# Recognition of a DUF4123 protein by a minibinder

The target was a DUF4123 domain-containing protein from Acidihalobacter.

Target sequence: MSDPLADLERLASTHPADALLLIAPADHPLSRRLAASGIRPCADARRLLDHPPPRRYPLVLIAGSLETLSRTAGERLIAALRDIHADTLYCLVDADTWPAPDMAALGLRAVGVYPRAAGRLALYHFDLYDYKRTPDWLNARFWAHPERWDKTRW

Starting binder sequence: GIEILETEEGVKVKLERYGRSHSFFQIEVPDVDEEEAKRIARRYYKRVKEWAEKEYKGKDIIYFANYYYDEEEGAYILEVSAIVIRR

The two are predicted to dock like this:
């Protein structure tokens, strides 16, 4: 049903190219897809630890990069992006290399898991301006109404 | 918080909220015929979108959806993230 690269390309199209920082190898499929939109990747994620971006970006996408770093270096990079350089951060990672508990400990929330024959990818999200609020979304009337209607029709 | 609802047709709907901008739905469809499970999943995806439009009225929303069979649960899983976009 879903393709994480197509999803991220759709996400990227909601921002002008100069509002987006892409951290990914130059030959990564996401880098290739976004090239048509004029987006060039920062291909050396380790270098960002020593020479961080000079500004904050409305949107930061990182893919195929955490897998090339030590755990400590990857955690430092995510923390810096989360705290300093991104209004919104999306992180696509190999789920076996970076499991969900590790990403949750970094404050990132799961967007989705993409089980593939060649491995499992997971997409995570952080938004700097989020402010936790818990409205009552479980309106039983909303969900039960469609289900009762469907069951009646059977 | 995590909120869980089981519907009369046996679908489990779980919602987690992450701040003001991200709602994550996990929808577990019973192990029925594969084509019927897809039809059920499509109905619930439509309901998630309707819910999100009301919850985040006046906001631009991007949806991430993934649908797969989970051997451990013996069920089809529809995962939907509804995320508010800032432009």
């Amino acid at each position: 049903m879903s393709d994480p690269l197509a999803d991220l390309e759709r996400l990227a199209s909601t921002h002008p190219a100069d509002a987006l920082l892409l951290i990914a190898p130059a030959d990564h499929p996401l880098s290739r897809r976004l090239a048509a939109s004029g987006i060039r990747p920062c291909a050396d994620a380790r270098r960002l630890l020593d020479h961080p971006p000079p500004r904050r970006y409305p949107l930061v996408l990182i893919a195929g990069s955490l897998e090339t770093l030590s755990r400590t270096a990857g955690e430092r990079l995510i923390a810096a992006l989360r705290d300093i350089h991104a209004d919104t951060l999306y992180c696509l990672v190999d789920a076996d290399t970076w499991p969900a508990p590790d990403m949750a400990a970094l404050g990132l929330r799961a967007v989705g898991v993409y089980p593939r024959a060649a491995g499992r990818l997971a997409l995570y999200h952080f938004d700097l301006y989020d402010y936790k609020r818990t409205p009552d979304w479980l309106n039983a009337r909303f969900w039960a109404h469609p289900e009762r209607w469907d069951k009646t029709r059977w | 918080g995590i909120e869980i609802l089981e519907t009369e047709e046996g679908v489990k709907v779980k919602l987690e909220r992450y701040g003001r901008s991200h709602s994550f739905f996990q929808i577990e469809v019973p192990d029925v015929d594969e084509e019927e499970a897809k039809r059920i999943a499509r109905r619930y995806y439509k309901r998630v979108k309707e819910w999100a439009e009301k919850e985040y009225k006046g906001k631009d929303i991007i949806y991430f959806a993934n649908y797969y069979y989970d051997e451990e649960e013996g069920a089809y899983i529809l995962e939907v993230s509804a995320i508010v976009i800032r432009r």

All structures and binding outcomes described here were computed, and none was measured.

## Strands 3 and 4 and the loop at position 20

The first variant combined H22L+I62E. In the starting binder, which served as the initial baseline, His22 on strand 3 lay against target Val111 and hydrogen-bonded to target His125, while Ile62 on strand 4 rested on target Arg10 and Leu11. By the model's reckoning, the variant was a far weaker binder than the baseline. It could not be placed reliably on the target. Leucine cannot make histidine's side-chain hydrogen bond, and glutamate brings charge to a nonpolar contact, so either replacement could have been responsible.

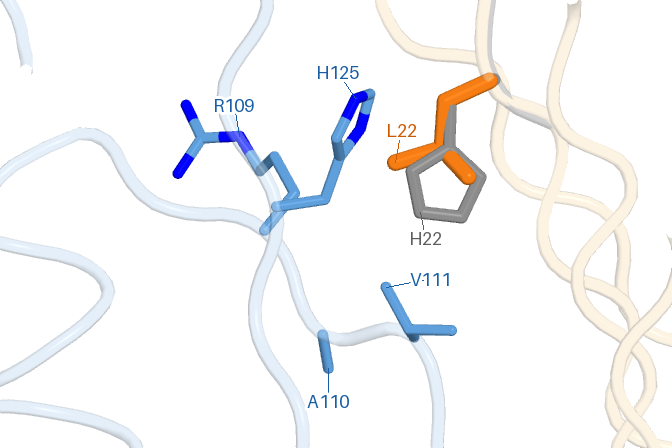
H22L laid onto the baseline pose near target Arg109, Ala110, Val111 and His125, with the old side chain gray, the new one orange and target residues blue. Here and below, any dashes link polar atoms that lie close in one sampled model; a bond that most other predictions lack is treated as absent in the text.

In R20N+Y63F, both original residues hydrogen-bonded through their backbones, binder Arg20 to target Asp130 and binder Tyr63 to target Arg10. Arg20 also leaned on target Tyr131. Judged against the baseline, the pair conferred essentially no change in predicted binding and was not kept. Asn20 preserved the backbone bond but left Tyr131, and Phe63 made no lasting contact, suggesting that the lost interactions had contributed little.

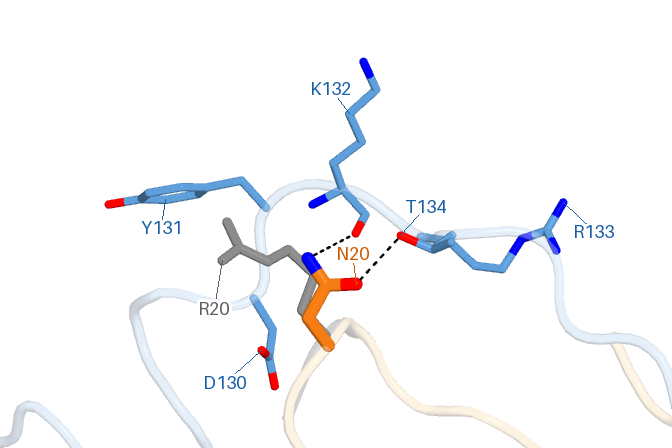
R20N beside the target segment from Asp130 to Thr134.

Q26K replaced a strand 3 glutamine that had no persistent contact with the target. Introduced into this binder, it was a neutral change for modelled binding, and the baseline stood. Lys26 found no partner either, which probably explained why its charge was tolerated. The pose shifted, parting binder Glu3 from target Trp137 and Leu138, and binder Val13 from target Trp143.

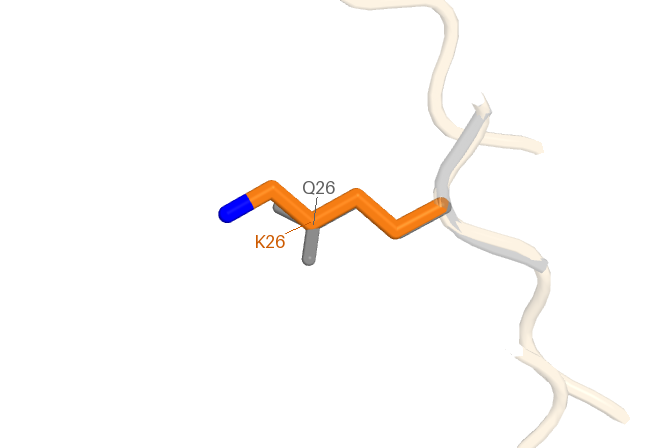
Q26K, with the old binder laid onto the new pose and no target residue near enough to draw.

F64E altered a strand 4 residue whose ring sat among target Asp7, Tyr90, Val111 and Leu123. Following the replacement, the modelled complex showed severely impaired binding. No dependable pose emerged. A carboxylate would have had to shed water to enter this largely hydrophobic site, and would have approached the like charge of Asp7, both plausible penalties on top of losing the ring.

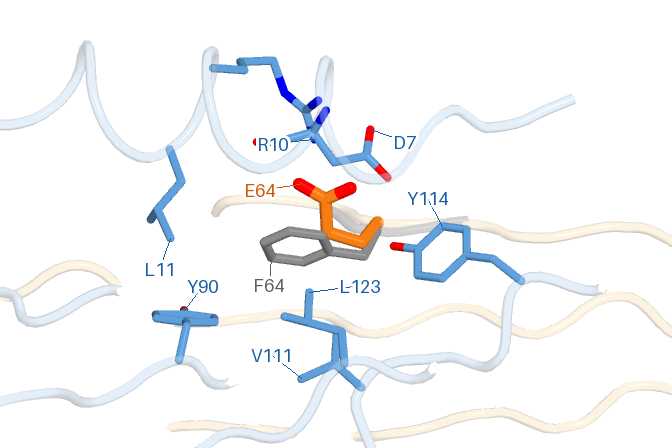
F64E laid onto the baseline pose among target Asp7, Tyr90, Val111 and Leu123.

## The loop at position 85 and strand 2

I85V shortened a binder loop residue that rested on target Thr14. Relative to the baseline, it weakened the predicted association. Val85 still reached Thr14, while elsewhere binder Arg47 gained target Trp154 and binder Tyr44 lost target Trp143. The smaller side chain may have filled the site less well, but the contacts gave no clear explanation.

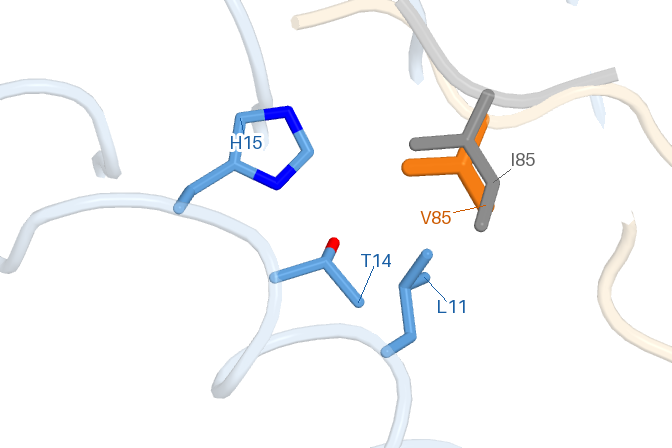
I85V near target Leu11, Thr14 and His15.

Y18W+R20N enlarged binder Tyr18, which lay on target Arg109, and again replaced binder Arg20, the partner of target Asp130 and Tyr131. Given this pair, the binder was expected to bind about as before, and neither replacement was retained. Trp18 covered target Ala110 as well as Arg109, and Asn20 kept the backbone bond to Asp130. A shift in pose removed the same binder Glu3 and Val13 contacts as Q26K had. The broader ring brought no evident net benefit in this combination.

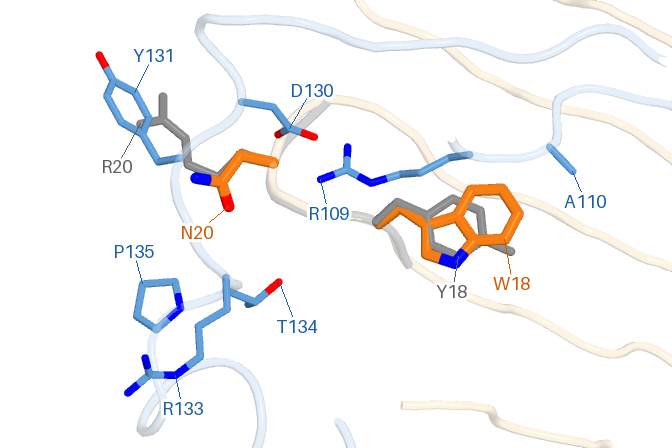
Y18W+R20N near target Arg109, Ala110 and Asp130, with the old binder laid onto the new pose.

## The target backbone at Val111 and Val113

S81L replaced a strand 5 serine that lay against target Val111 and hydrogen-bonded to its backbone. By the model's reckoning, this variant was a much weaker binder than the baseline. Its position on the target was left uncertain. Leucine lacks the hydroxyl and is considerably larger, so it probably both removed the bond and crowded a closely fitting site.

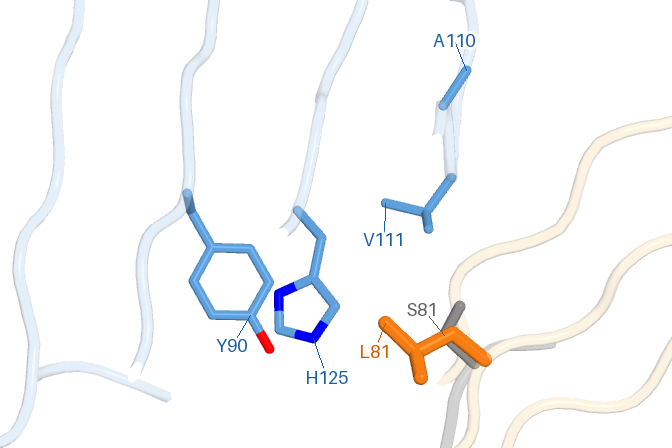
S81L among target Tyr90, Ala110, Val111 and His125.

E9S+N66D changed binder Glu9, a loop residue without a regular partner, and binder Asn66, which hydrogen-bonded to the backbone of target Val113. Judged against the baseline, the pair conferred greatly diminished binding in the prediction. No trustworthy pose was found. Aspartate cannot donate a hydrogen bond as asparagine does, making N66D the likelier cause, although neither replacement was tested alone.

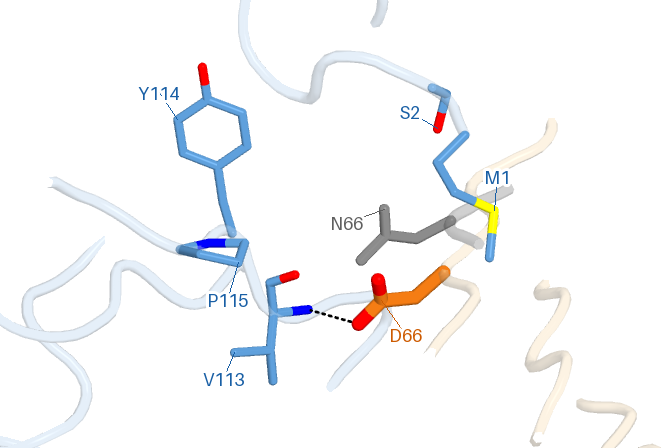
N66D near target Ser2, Val113 and Tyr114.

## The binder's amino terminus and strands 2 to 4

G1R put a long, charged side chain on the binder's first residue, which had only grazed target Thr134. Introduced into this binder, it was a setback for predicted binding. Arg1 brushed target Pro135 and Asp136 without forming a salt bridge. Binder Arg43 and Lys54 gained contacts with target Trp149 and Phe142, respectively, which left the decline unexplained.

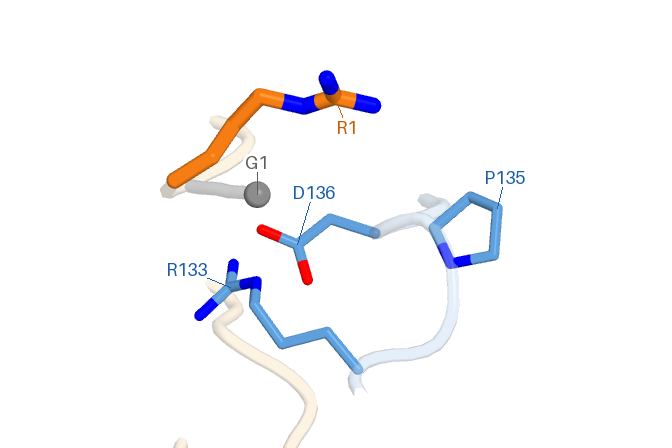
G1R near target Arg133, Pro135 and Asp136.

F24T replaced a strand 3 phenylalanine in only marginal contact with target Ala110 and Val111. Following F24T, the computed complex showed improved binding, and the variant became the baseline. Thr24 itself merely skimmed Ala110, but binder Arg17 gained a backbone-to-backbone hydrogen bond with target Thr134, and binder Phe64 reached target Leu8. Exchanging an underused ring for a small residue well suited to strands may have let the surrounding surfaces settle together.

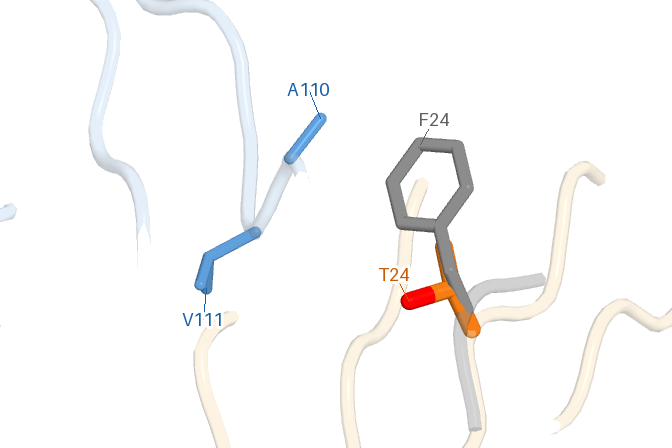
F24T beside target Ala110 and Val111.

On the baseline carrying Thr24, I62L moved the branch point of the side chain resting on target Arg10 and Leu11. Relative to that baseline, it sharply weakened the modelled association. Leu62 held Leu11 but lost Arg10. Binder Phe64 also left target Leu8, and binder Arg17 lost a salt bridge to target Asp136. Because the two isomers are similarly hydrophobic, shape seemed to be what mattered against this target helix.

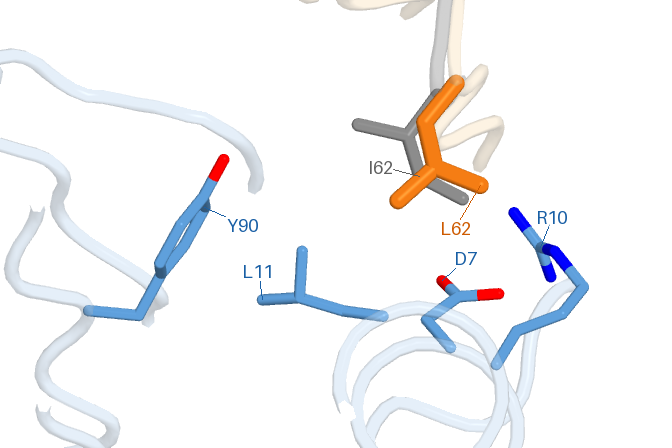
I62L among target Asp7, Arg10, Leu11 and Tyr90.

E16K reversed the charge of a strand 2 residue that lightly touched target Arg133. Given E16K, the binder was expected to bind better, and Lys16 joined Thr24 in the baseline. The lysine only grazed target Asp136. Binder His22 gained a hydrogen bond to the backbone of target Ala110 and contact with target Val111, and the backbone of binder Ala65 bonded to target Asp7. Meanwhile binder Leu15 lost Asp136, and binder Arg17 lost its links to target Thr134 and Asp136. The benefit may have come from this redistribution or from a more suitable charge near Asp136.

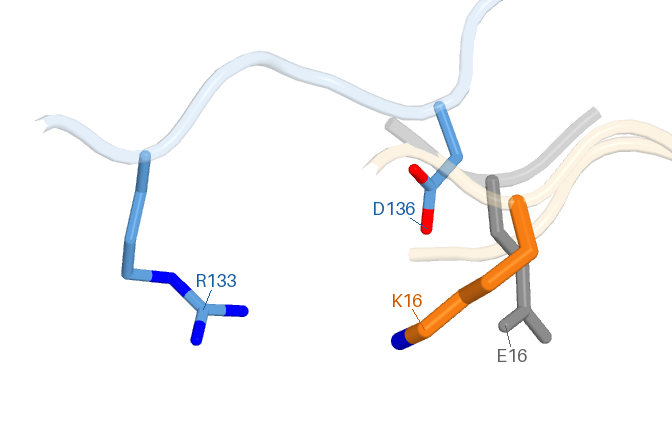
E16K near target Arg133 and Asp136.

Q26K was then tried on the updated baseline, where binder Gln26 still had no stable partner. By the model's reckoning, the variant was about as good a binder as the baseline, and it was not adopted. The pose shifted, bringing binder Leu15 onto target Trp149 and bonding the backbone of binder Ala65 to target Ser2. Lys26 again stayed unengaged, consistent with a position outside the interface.

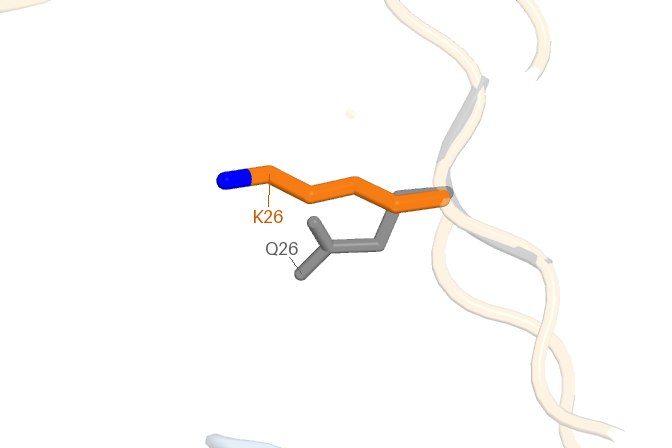
Q26K, with the old binder superimposed on the new pose and no target residue within drawing range.

I62L was likewise repeated with Lys16 present, binder Ile62 still lying on target Arg10 and Leu11. Judged against the baseline, it conferred diminished predicted binding. This time Leu62 kept both partners, so losing Arg10 could not explain both results. Binder Tyr44 regained target Trp143, but binder Ala65 lost its bond to target Asp7, and binder Phe64 again left target Leu8. That recurring loss suggested that leucine disturbed the seating of neighbouring strand 4 residues.

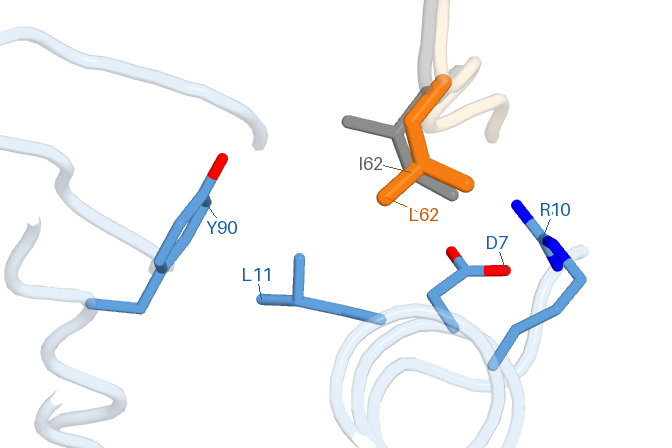
I62L beside target Arg10 and Leu11, with target Asp7 and Tyr90 also drawn.

## Strand 5 and the loop at position 20

R20M+E79M replaced two charged binder residues. Arg20 made its backbone bond to target Asp130 and now lay against target Lys132, while Glu79 on strand 5 touched target Gly112 and hydrogen-bonded to the backbone of target Val113. Relative to the baseline, the pair strengthened the predicted association, and both were carried forward.

In a shifted pose, Met20 kept the Asp130 bond and settled against target Arg133 and Leu138, while Met79 covered Gly112 and Val113. Binder His22 regained its bond to target His125, and the backbone bond of binder Ala65 moved from target Asp7 to Ser2. Flexible nonpolar side chains may have fitted these surfaces at a lower cost in shedding water, but the share of each replacement remained unknown.

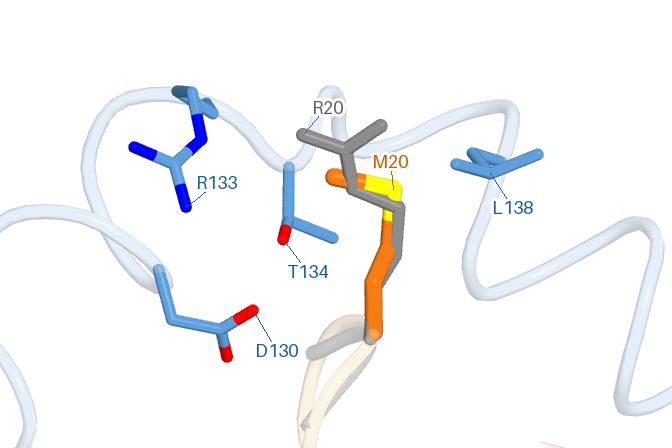
R20M near target Asp130, Arg133, Thr134 and Leu138, with the old binder laid onto the new pose.

I83M changed a strand 5 isoleucine nestled among target Tyr90, Val111 and His125. Introduced into this binder, it was a major setback for computed binding. Met83 retained only Tyr90, and the pose shifted. Binder Tyr18 and His22 lost target Arg109, and Tyr18 also lost its bond to the backbone of target Ala110. New contacts from binder Leu5 to target Ala140 and Trp143, and from binder Glu8 to target His145, evidently did not compensate. The compact, branched isoleucine probably held this part of the interface in place.

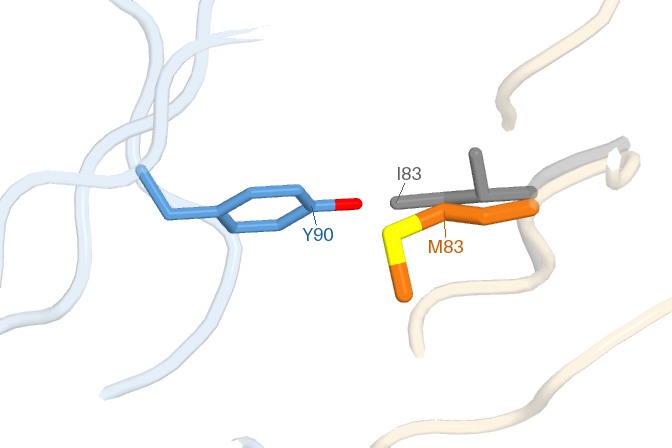
I83M beside target Tyr90, with the old binder laid onto the new pose.

## Strand 1 and the flanking loops

E3I replaced a strand 1 glutamate that by then only brushed target Trp143 and Trp149. Following E3I, the modelled complex showed greatly impaired binding. Ile3 had no lasting partner, and in the shifted pose binder Met20 and Ser21 lost their backbone bonds to target Asp130, while binder His22 left target Arg109. Binder Trp51, Met79 and Arg87 gained contacts with target Trp137, Val111 and Thr14, respectively. Releasing Asp130 may have been costly, though the contacts did not reveal why so peripheral a replacement moved the binder.

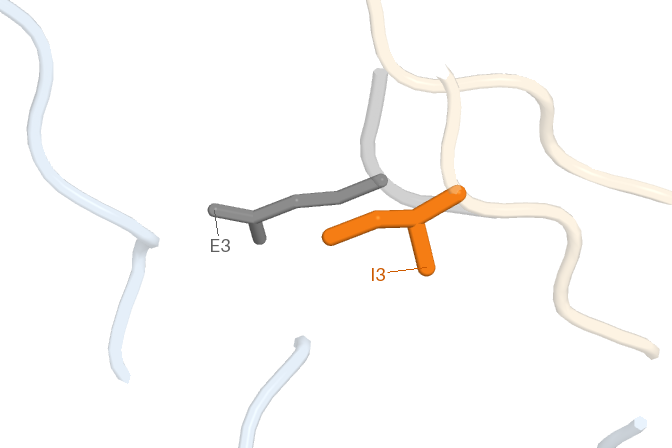
E3I, with the old binder laid onto the new pose and no target residue close enough to show.

G19E+R86H altered two binder loops. Gly19 lightly touched target Arg109, Asp130, Thr134 and Asn139. Arg86 formed a salt bridge with target Asp127 and lay on target Tyr129, close to the like charge of target Arg133. Given this pair, the binder was expected to bind worse, and the baseline stood. The variant adopted a different pose, in which neither new residue held the target. Loss of the salt bridge, loss of glycine's conformational freedom, or a new negative charge near Asp130 could each have contributed.

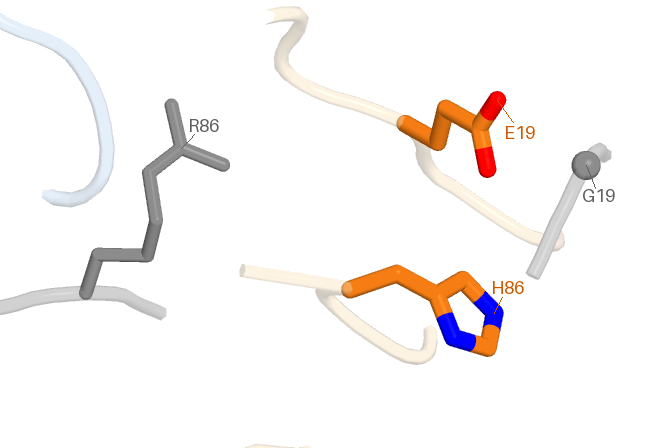
G19E+R86H, with the old binder laid onto the new pose and no target residue near enough to draw.

## The interface as a whole

The best design carried E16K+R20M+F24T+E79M. It was predicted to bind far better than the starting binder, and its interface was modelled with confidence.

Final binder sequence: GIEILETEEGVKVKLKRYGMSHSTFQIEVPDVDEEEAKRIARRYYKRVKEWAEKEYKGKDIIYFANYYYDEEEGAYILMVSAIVIRR

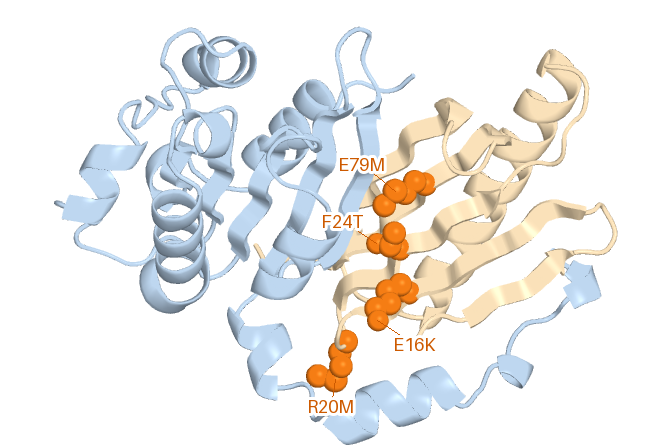
The whole final complex, with the target pale blue, the binder pale orange and the side chains that differ from the start as orange spheres.

The predictions favored a closely shaped hydrophobic core on binder strands 4 and 5: isoleucine at 62 against target Leu11, an aromatic ring at 64 among target Tyr90, Val111 and Leu123, and isoleucine at 83 against target Tyr90, Val111 and His125. Beside this core, binder Ile85 was preferred to valine on target Thr14.

They also favored polar side chains able to bond to the target backbone, with binder Tyr18, His22 and Thr24 meeting target Ala110, binder Ser81 meeting target Val111, and binder Asn66 meeting target Val113. Lysine suited binder position 16, and methionines suited 20 and 79 as a pair. The binder backbone at 20 and 21 held target Asp130, and binder Arg86 paired with target Asp127. Target Trp149 and Trp154 lay against binder strands 1 to 3 and the helix, although the residues making those contacts were never replaced.

The predictions disfavored negative charge at binder position 64, nonpolar bulk at 81, and even the conservative replacements tried for the isoleucines at 62, 83 and 85. Replacements of binder Gly19, His22, Asn66 and Arg86 also warranted caution, though each was tested only as part of a pair. Light contact was no guarantee of tolerance, since G1R and E3I both reduced predicted binding.